The target was the HTH-type transcriptional regulator YgaV from Escherichia coli.

Target sequence: MTELAQLQASAEQAAALLKAMSHPKRLLILCMLSGSPGTSAGELTRITGLSASATSQHLARMRDEGLIDSQRDAQRILYSIKNEAVNAIIATLKNVYCP

Starting minibinder sequence: SDAGLTPREREERRERQAIAFLILMAEFFVELQREGKRLRRRLERGEITEEEFEREFREWVEKNLRRFMRLMREAGVPEKNVRQFERLIRKLMS

The two are predicted to dock like this:
Amino acid sequence: MTELAQLQASAEQAAALLKAMSHPKRLLILCMLSGSPGTSAGELTRITGLSASATSQHLARMRDEGLIDSQRDAQRILYSIKNEAVNAIIATLKNVYCP
Amino acid sequence: SDAGLTPREREERRERQAIAFLILMAEFFVELQREGKRLRRRLERGEITEEEFEREFREWVEKNLRRFMRLMREAGVPEKNVRQFERLIRKLMS
Repeated sequence: MTELAQLQASAEQAAALLKAMSHPKRLLILCMLSGSPGTSAGELTRITGLSASATSQHLARMRDEGLIDSQRDAQRILYSIKNEAVNAIIATLKNVYCP
Repeated sequence: SDAGLTPREREERRERQAIAFLILMAEFFVELQREGKRLRRRLERGEITEEEFEREFREWVEKNLRRFMRLMREAGVPEKNVRQFERLIRKLMS
């Protein structure tokens, strides 16, 4: 019972996480952060090929949804993956998607 | 296969495959949560025993894991990733 109850509770969290990741540009960001924790918004903008403002919108939403964290390093903001499950999912996708 | 595709088209195909994999996993977990809630309500109402709850839930998982693996294959998800999904679900059920 306890293990099945934990699976059910985790399923809701897993579905929310997977839906939040389901955008091509967010996946590119997550691929980069998985290989290089502590990447700046400027580098992530270059990777996505989006405008700085569009990239910032993705980053803000991904932070709100619990996928990533930010930390100030001197005069820049550095991003890293927050949730260990995200790292595991990206590892699973590596052979399909990550450049 | 990548034959005859431009670099842009290959990238777009990989994007579609990755998105399909994520969406199908998410849909599986949505259905899993819904079924767990249905069975839990029946247990709380005394309509099934704890043993029946576990048996019916495991049977639902086996049936629907097979269904979602088929959907993943039909969407072009590589077999390696389909098997990774299967291993994840089976580990969670152990």

All structures were predicted, and every judgement of binding was computed from the modelled interfaces rather than measured.

## Variant 1: E15W, G36H, E54V

With E15W, G36H and E54V, the design was expected to be a weaker binder than the starting sequence, which remained the current lead. The replacements removed acidic side chains from binder helices 1 and 2 and added bulky rings to helix 1. Neither design could be placed reliably on the target, so contacts offered no explanation.

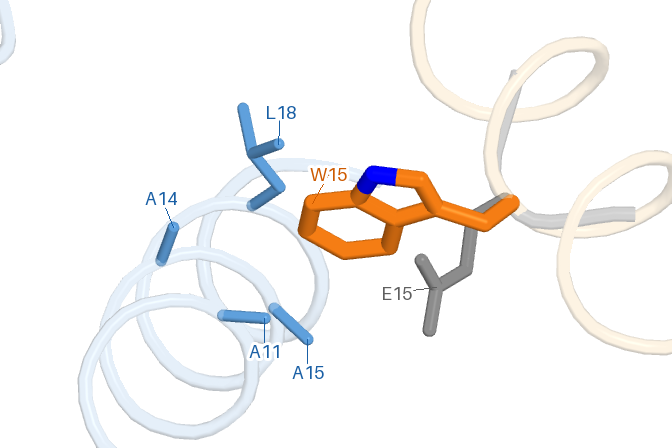
E15W is shown near target A11, A14, A15 and L18, with the old binder laid onto the new pose, the old side chain gray, the new one orange and target residues blue. Each close-up shows one of several predicted models, with close polar atoms joined by dashes; the discussion ignores those that don't recur across predictions.

## Variant 2: A18V, A26L, L92Q

Combining A18V, A26L and L92Q gave a binder predicted to be weaker than the current lead. Two alanines in binder helix 1 grew larger and a leucine in helix 3 became polar, but the pose was too uncertain to interpret.

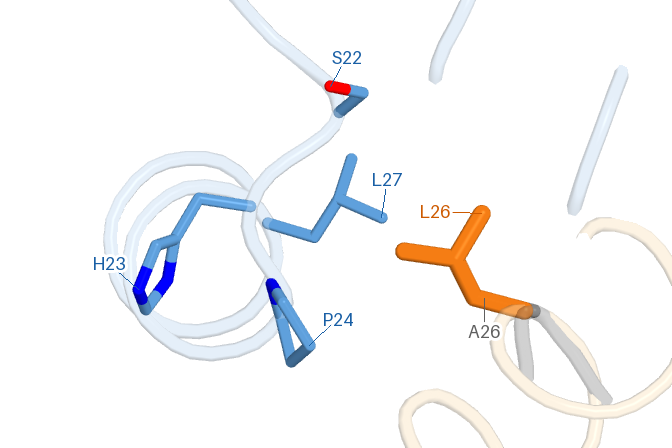
A26L is shown with target S22, H23, P24 and L27, the old binder superimposed on the new pose.

## Variant 3: L32F, R40T, N81D

The variant carrying L32F, R40T and N81D was expected to bind more weakly. It gained an aromatic ring and became more negatively charged, although without a dependable pose neither change could be linked to the outcome.

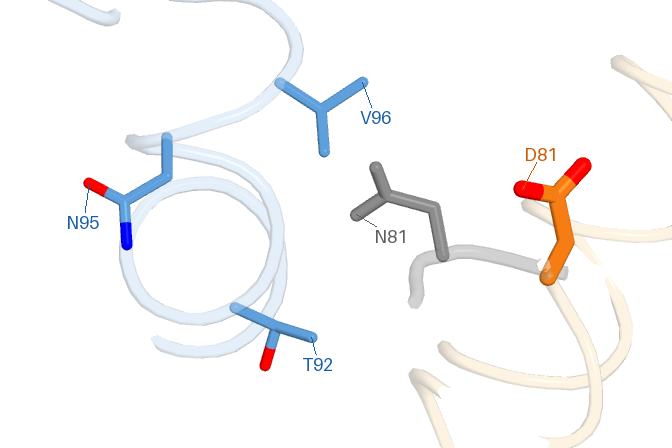
N81D is shown beside target T92, N95 and V96.

## Variant 4: A26F, F29M

A weaker binder was predicted for A26F with F29M. In effect, the pair moved an aromatic ring about one turn back along binder helix 1. How that helix met the target remained unresolved.

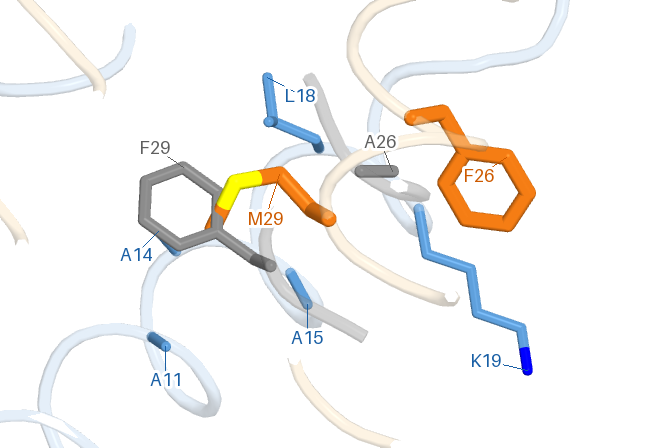
F29M and A26F are shown with target A11, A14, A15, L18 and K19.

## Variant 5: E15L, L92Y

Together, E15L and L92Y were expected to weaken binding, leaving the starting design as the current lead. A charged side chain became hydrophobic and an aliphatic one aromatic, but no trustworthy contacts emerged.

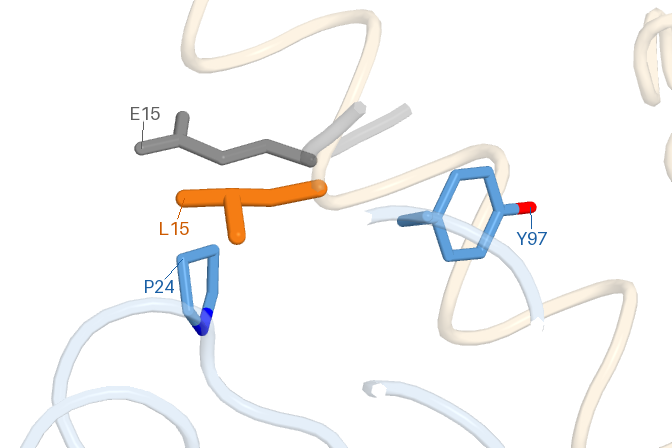
E15L is shown with target P24 and Y97.

## Variant 6: F21W, I23R, R40Q

With F21W, I23R and R40Q, the design was expected to be a far stronger binder and became the current lead. A defined pose now appeared. In binder helix 1, W21 rested against target T92 and L93, R23 grazed the target loop residue S22, and Q40 made no consistent contact.

The larger ring of tryptophan plausibly covered the target's threonine and leucine better than phenylalanine could. However, the three replacements arrived together, and none could be credited alone.

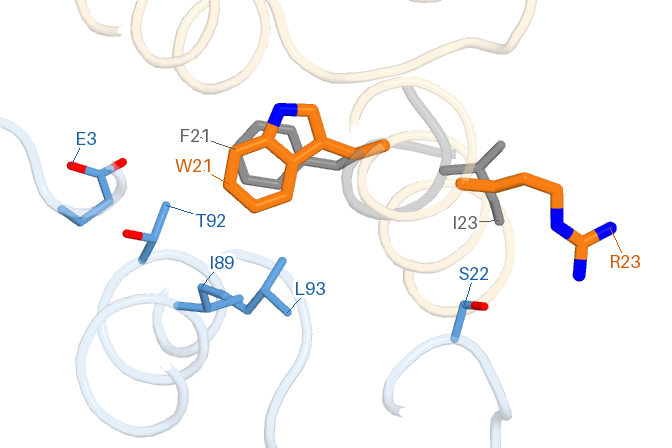
F21W and I23R are shown with target E3, S22, I89, T92 and L93.

## Variant 7: P78I

The single replacement P78I yielded a binder predicted to be stronger, and it was carried forward. In the binder loop preceding helix 3, proline had only brushed target V96, whereas isoleucine packed against it. The branched hydrocarbon side chain probably buried more of this valine, although releasing proline's backbone constraint may also have helped.

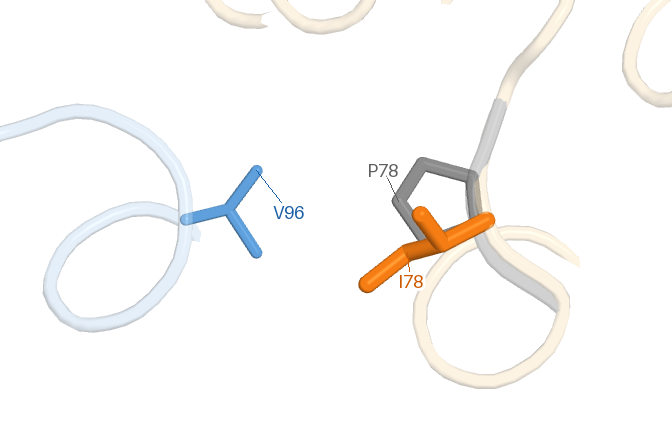
P78I is shown beside target V96.

## Variant 8: R14Q, N81L

Adding R14Q and N81L produced what was expected to be a much stronger binder, which became the current lead. In binder helix 3, N81 had skimmed target T92, L93 and V96, while L81 nestled against L93, V96 and Y97. In helix 1, R14 had lightly touched target V96 and Y97, while Q14 lay against Y97.

Binder Q17 also gained a hydrogen bond to target Y97, and binder K80 reached target V96, although binder E15 lost its packing on Y97. Leucine would suit this hydrophobic patch better than polar asparagine, but its contribution was not isolated.

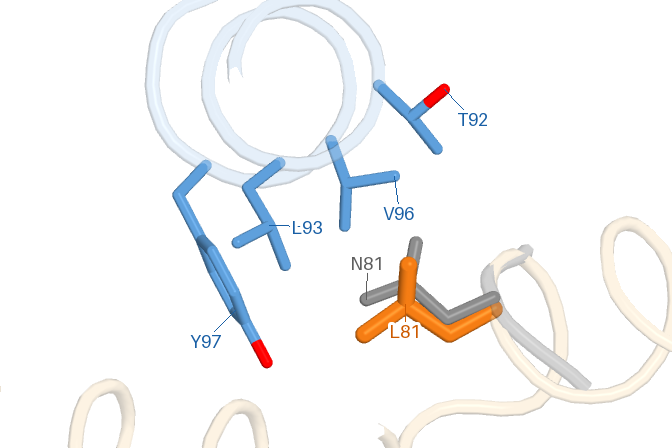
N81L is shown with target T92, L93, V96 and Y97.

## Variant 9: F29L

On its own, F29L was expected to make a weaker binder, and it was not retained. From binder helix 1, F29 had covered target A11, A14, A15 and L18. Leucine kept the alanines but lost L18. Contacts also shifted elsewhere, with binder E15 and I19 leaving target P24 and binder W21 reaching target I89. The small alanines probably formed a shallow surface that a broad ring filled better.

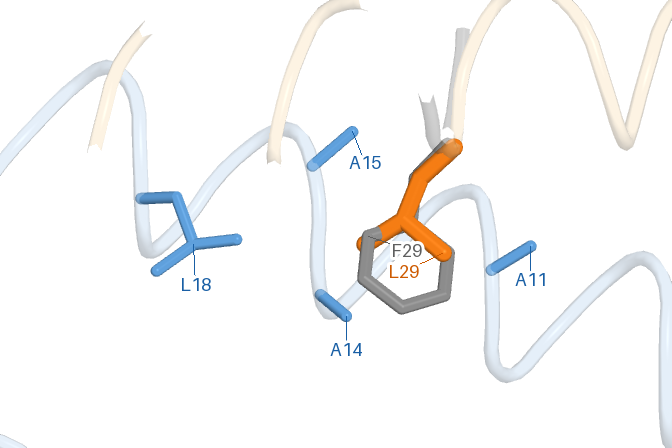
F29L is shown against target A11, A14, A15 and L18.

## Variant 10: Q14R, F29L, M93L

A far weaker binder than the current lead was predicted for Q14R, F29L and M93L. Binder L29 again missed target L18, and position 93 in binder helix 3 moved from target L4 to L7. Binder R14 kept the packing on target Y97 and added a backbone hydrogen bond to it, but binder Q33 lost its hydrogen bond to target E12. The decline exceeded that of F29L alone, suggesting a further cost from one or both accompanying replacements.

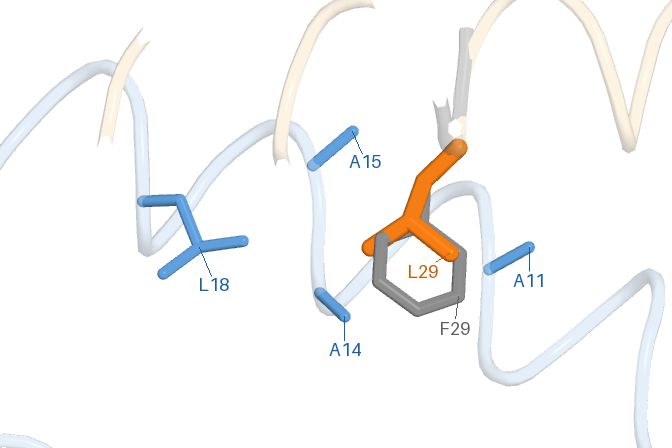
F29L in this variant is shown with target A11, A14, A15 and L18.

## Variant 11: F29L, G36L

Pairing F29L with G36L was expected to give a much weaker binder, so the current lead stood. In binder helix 1, G36 had scarcely met target Q8, whereas L36 pressed against L4, L7 and Q8. Binder L29, however, now lacked both target A11 and L18, and binder Q17 lost its hydrogen bond to target Y97. Bulk at position 36 may have shifted a helix already less well seated without F29.

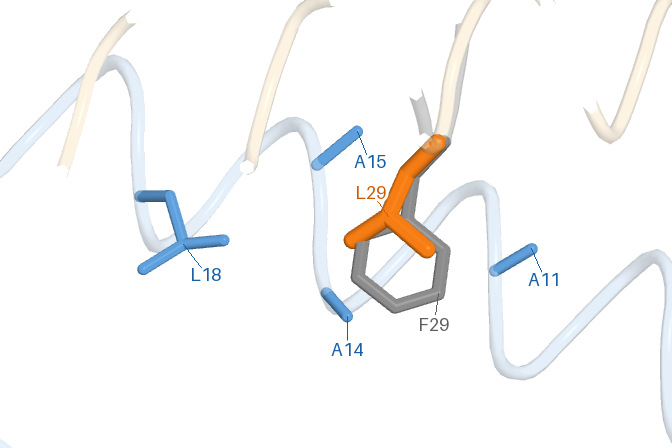
Target A11, A14, A15 and L18 are drawn around F29L.

## Variant 12: L32V

L32V left predicted binding about the same and was not adopted. In binder helix 1, valine preserved leucine's contact with target L7 and added A11. Further contacts appeared, including binder A26 with target A15, without a clear benefit. Either aliphatic side chain seemed adequate here.

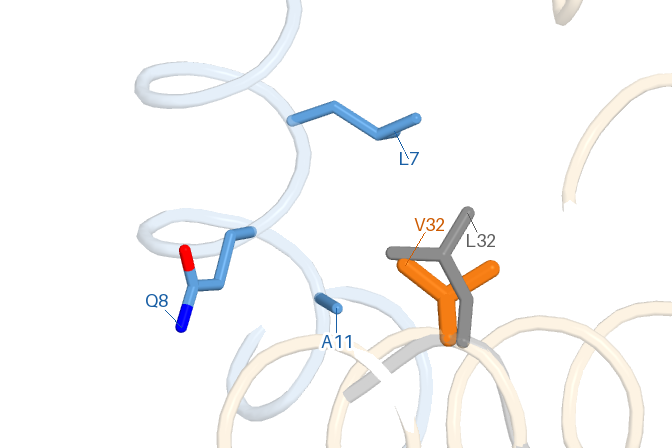
L32V is shown with target L7, Q8 and A11.

## Variant 13: E11R, Q14R, G36L

The variant with E11R, Q14R and G36L was expected to bind about as well as the current lead, which was kept. Binder R11 grazed target Y97, where E11 had made no lasting contact, and R14 touched Y97 more loosely than Q14 had. Binder L36 packed against target L7 and Q8, and the hydrogen bond to target Y97 passed from binder Q17 to E15.

L36 thus appeared tolerable with F29 present. The tolerance of R14 also hinted that N81L had mattered more in variant 8, although compensation among the replacements could not be excluded.

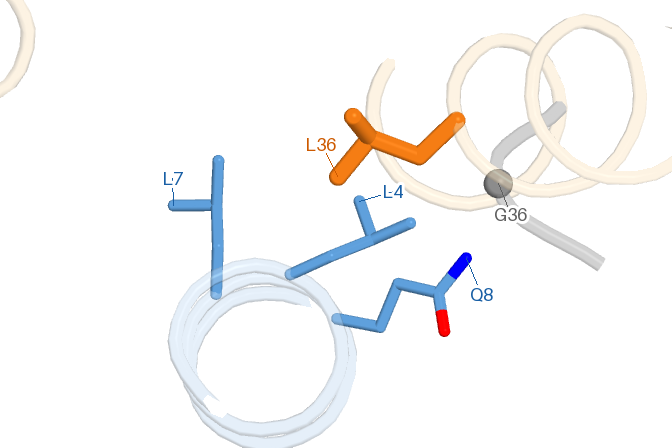
G36L is shown beside target L4, L7 and Q8.

## Variant 14: A18G, A26N, K80F

With A18G, A26N and K80F, the design was predicted to be a far weaker binder and was set aside. In binder helix 1, A18 had sat against target L93, while glycine only brushed L93 and V96. Binder N26 exchanged alanine's packing on target L18 for a hydrogen bond to the backbone of A15. Position 80 in binder helix 3 moved from target V96 to T92, and binder Q14 and Q17 lost their hold on target Y97. Poorer hydrophobic packing and a less stable helix were plausible causes, but the replacements' effects could not be separated.

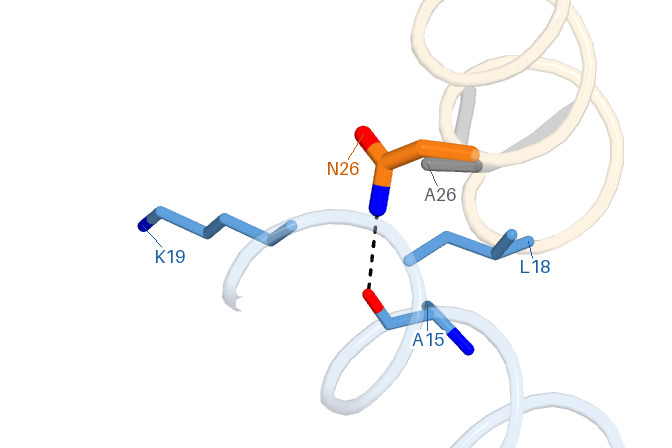
A26N is shown with target A15, L18 and K19.

## The final design and the target's preferences

Variant 8 was the best design overall and was expected to be a far stronger binder than the start. It carried R14Q, F21W, I23R, R40Q, P78I and N81L.

Final sequence: SDAGLTPREREERQERQAIAWLRLMAEFFVELQREGKRLQRRLERGEITEEEFEREFREWVEKNLRRFMRLMREAGVIEKLVRQFERLIRKLMS

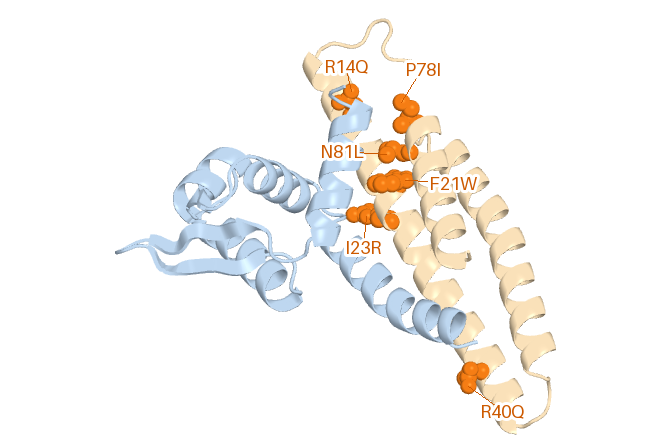
The final complex is shown with the target pale blue, the binder pale orange and side chains that differ from the start as orange spheres.

The predictions favored hydrophobic coverage of two helical surfaces on YgaV. Target T92, L93, V96 and Y97 were best served by a large aromatic at binder position 21 and branched aliphatic side chains at 78 and 81, with binder Q17 hydrogen bonding to Y97. Target A11, A14, A15 and L18 favored phenylalanine at binder position 29, with binder M25 and A26 also covering L18. Binder I19, L22 and R23 met the target loop around S22, while binder F53, F57 and M93 gathered on target L4.

Single replacements gave the clearest support for binder I78 and F29, and showed that position 32 accepted leucine or valine. The predictions disfavored leucine at 29, especially alongside added bulk at 36, and the combination of glycine at 18, asparagine at 26 and phenylalanine at 80. Every variant in which position 26 or 29 gave up its packing on target L18 was expected to bind more weakly, whatever contacts it gained elsewhere.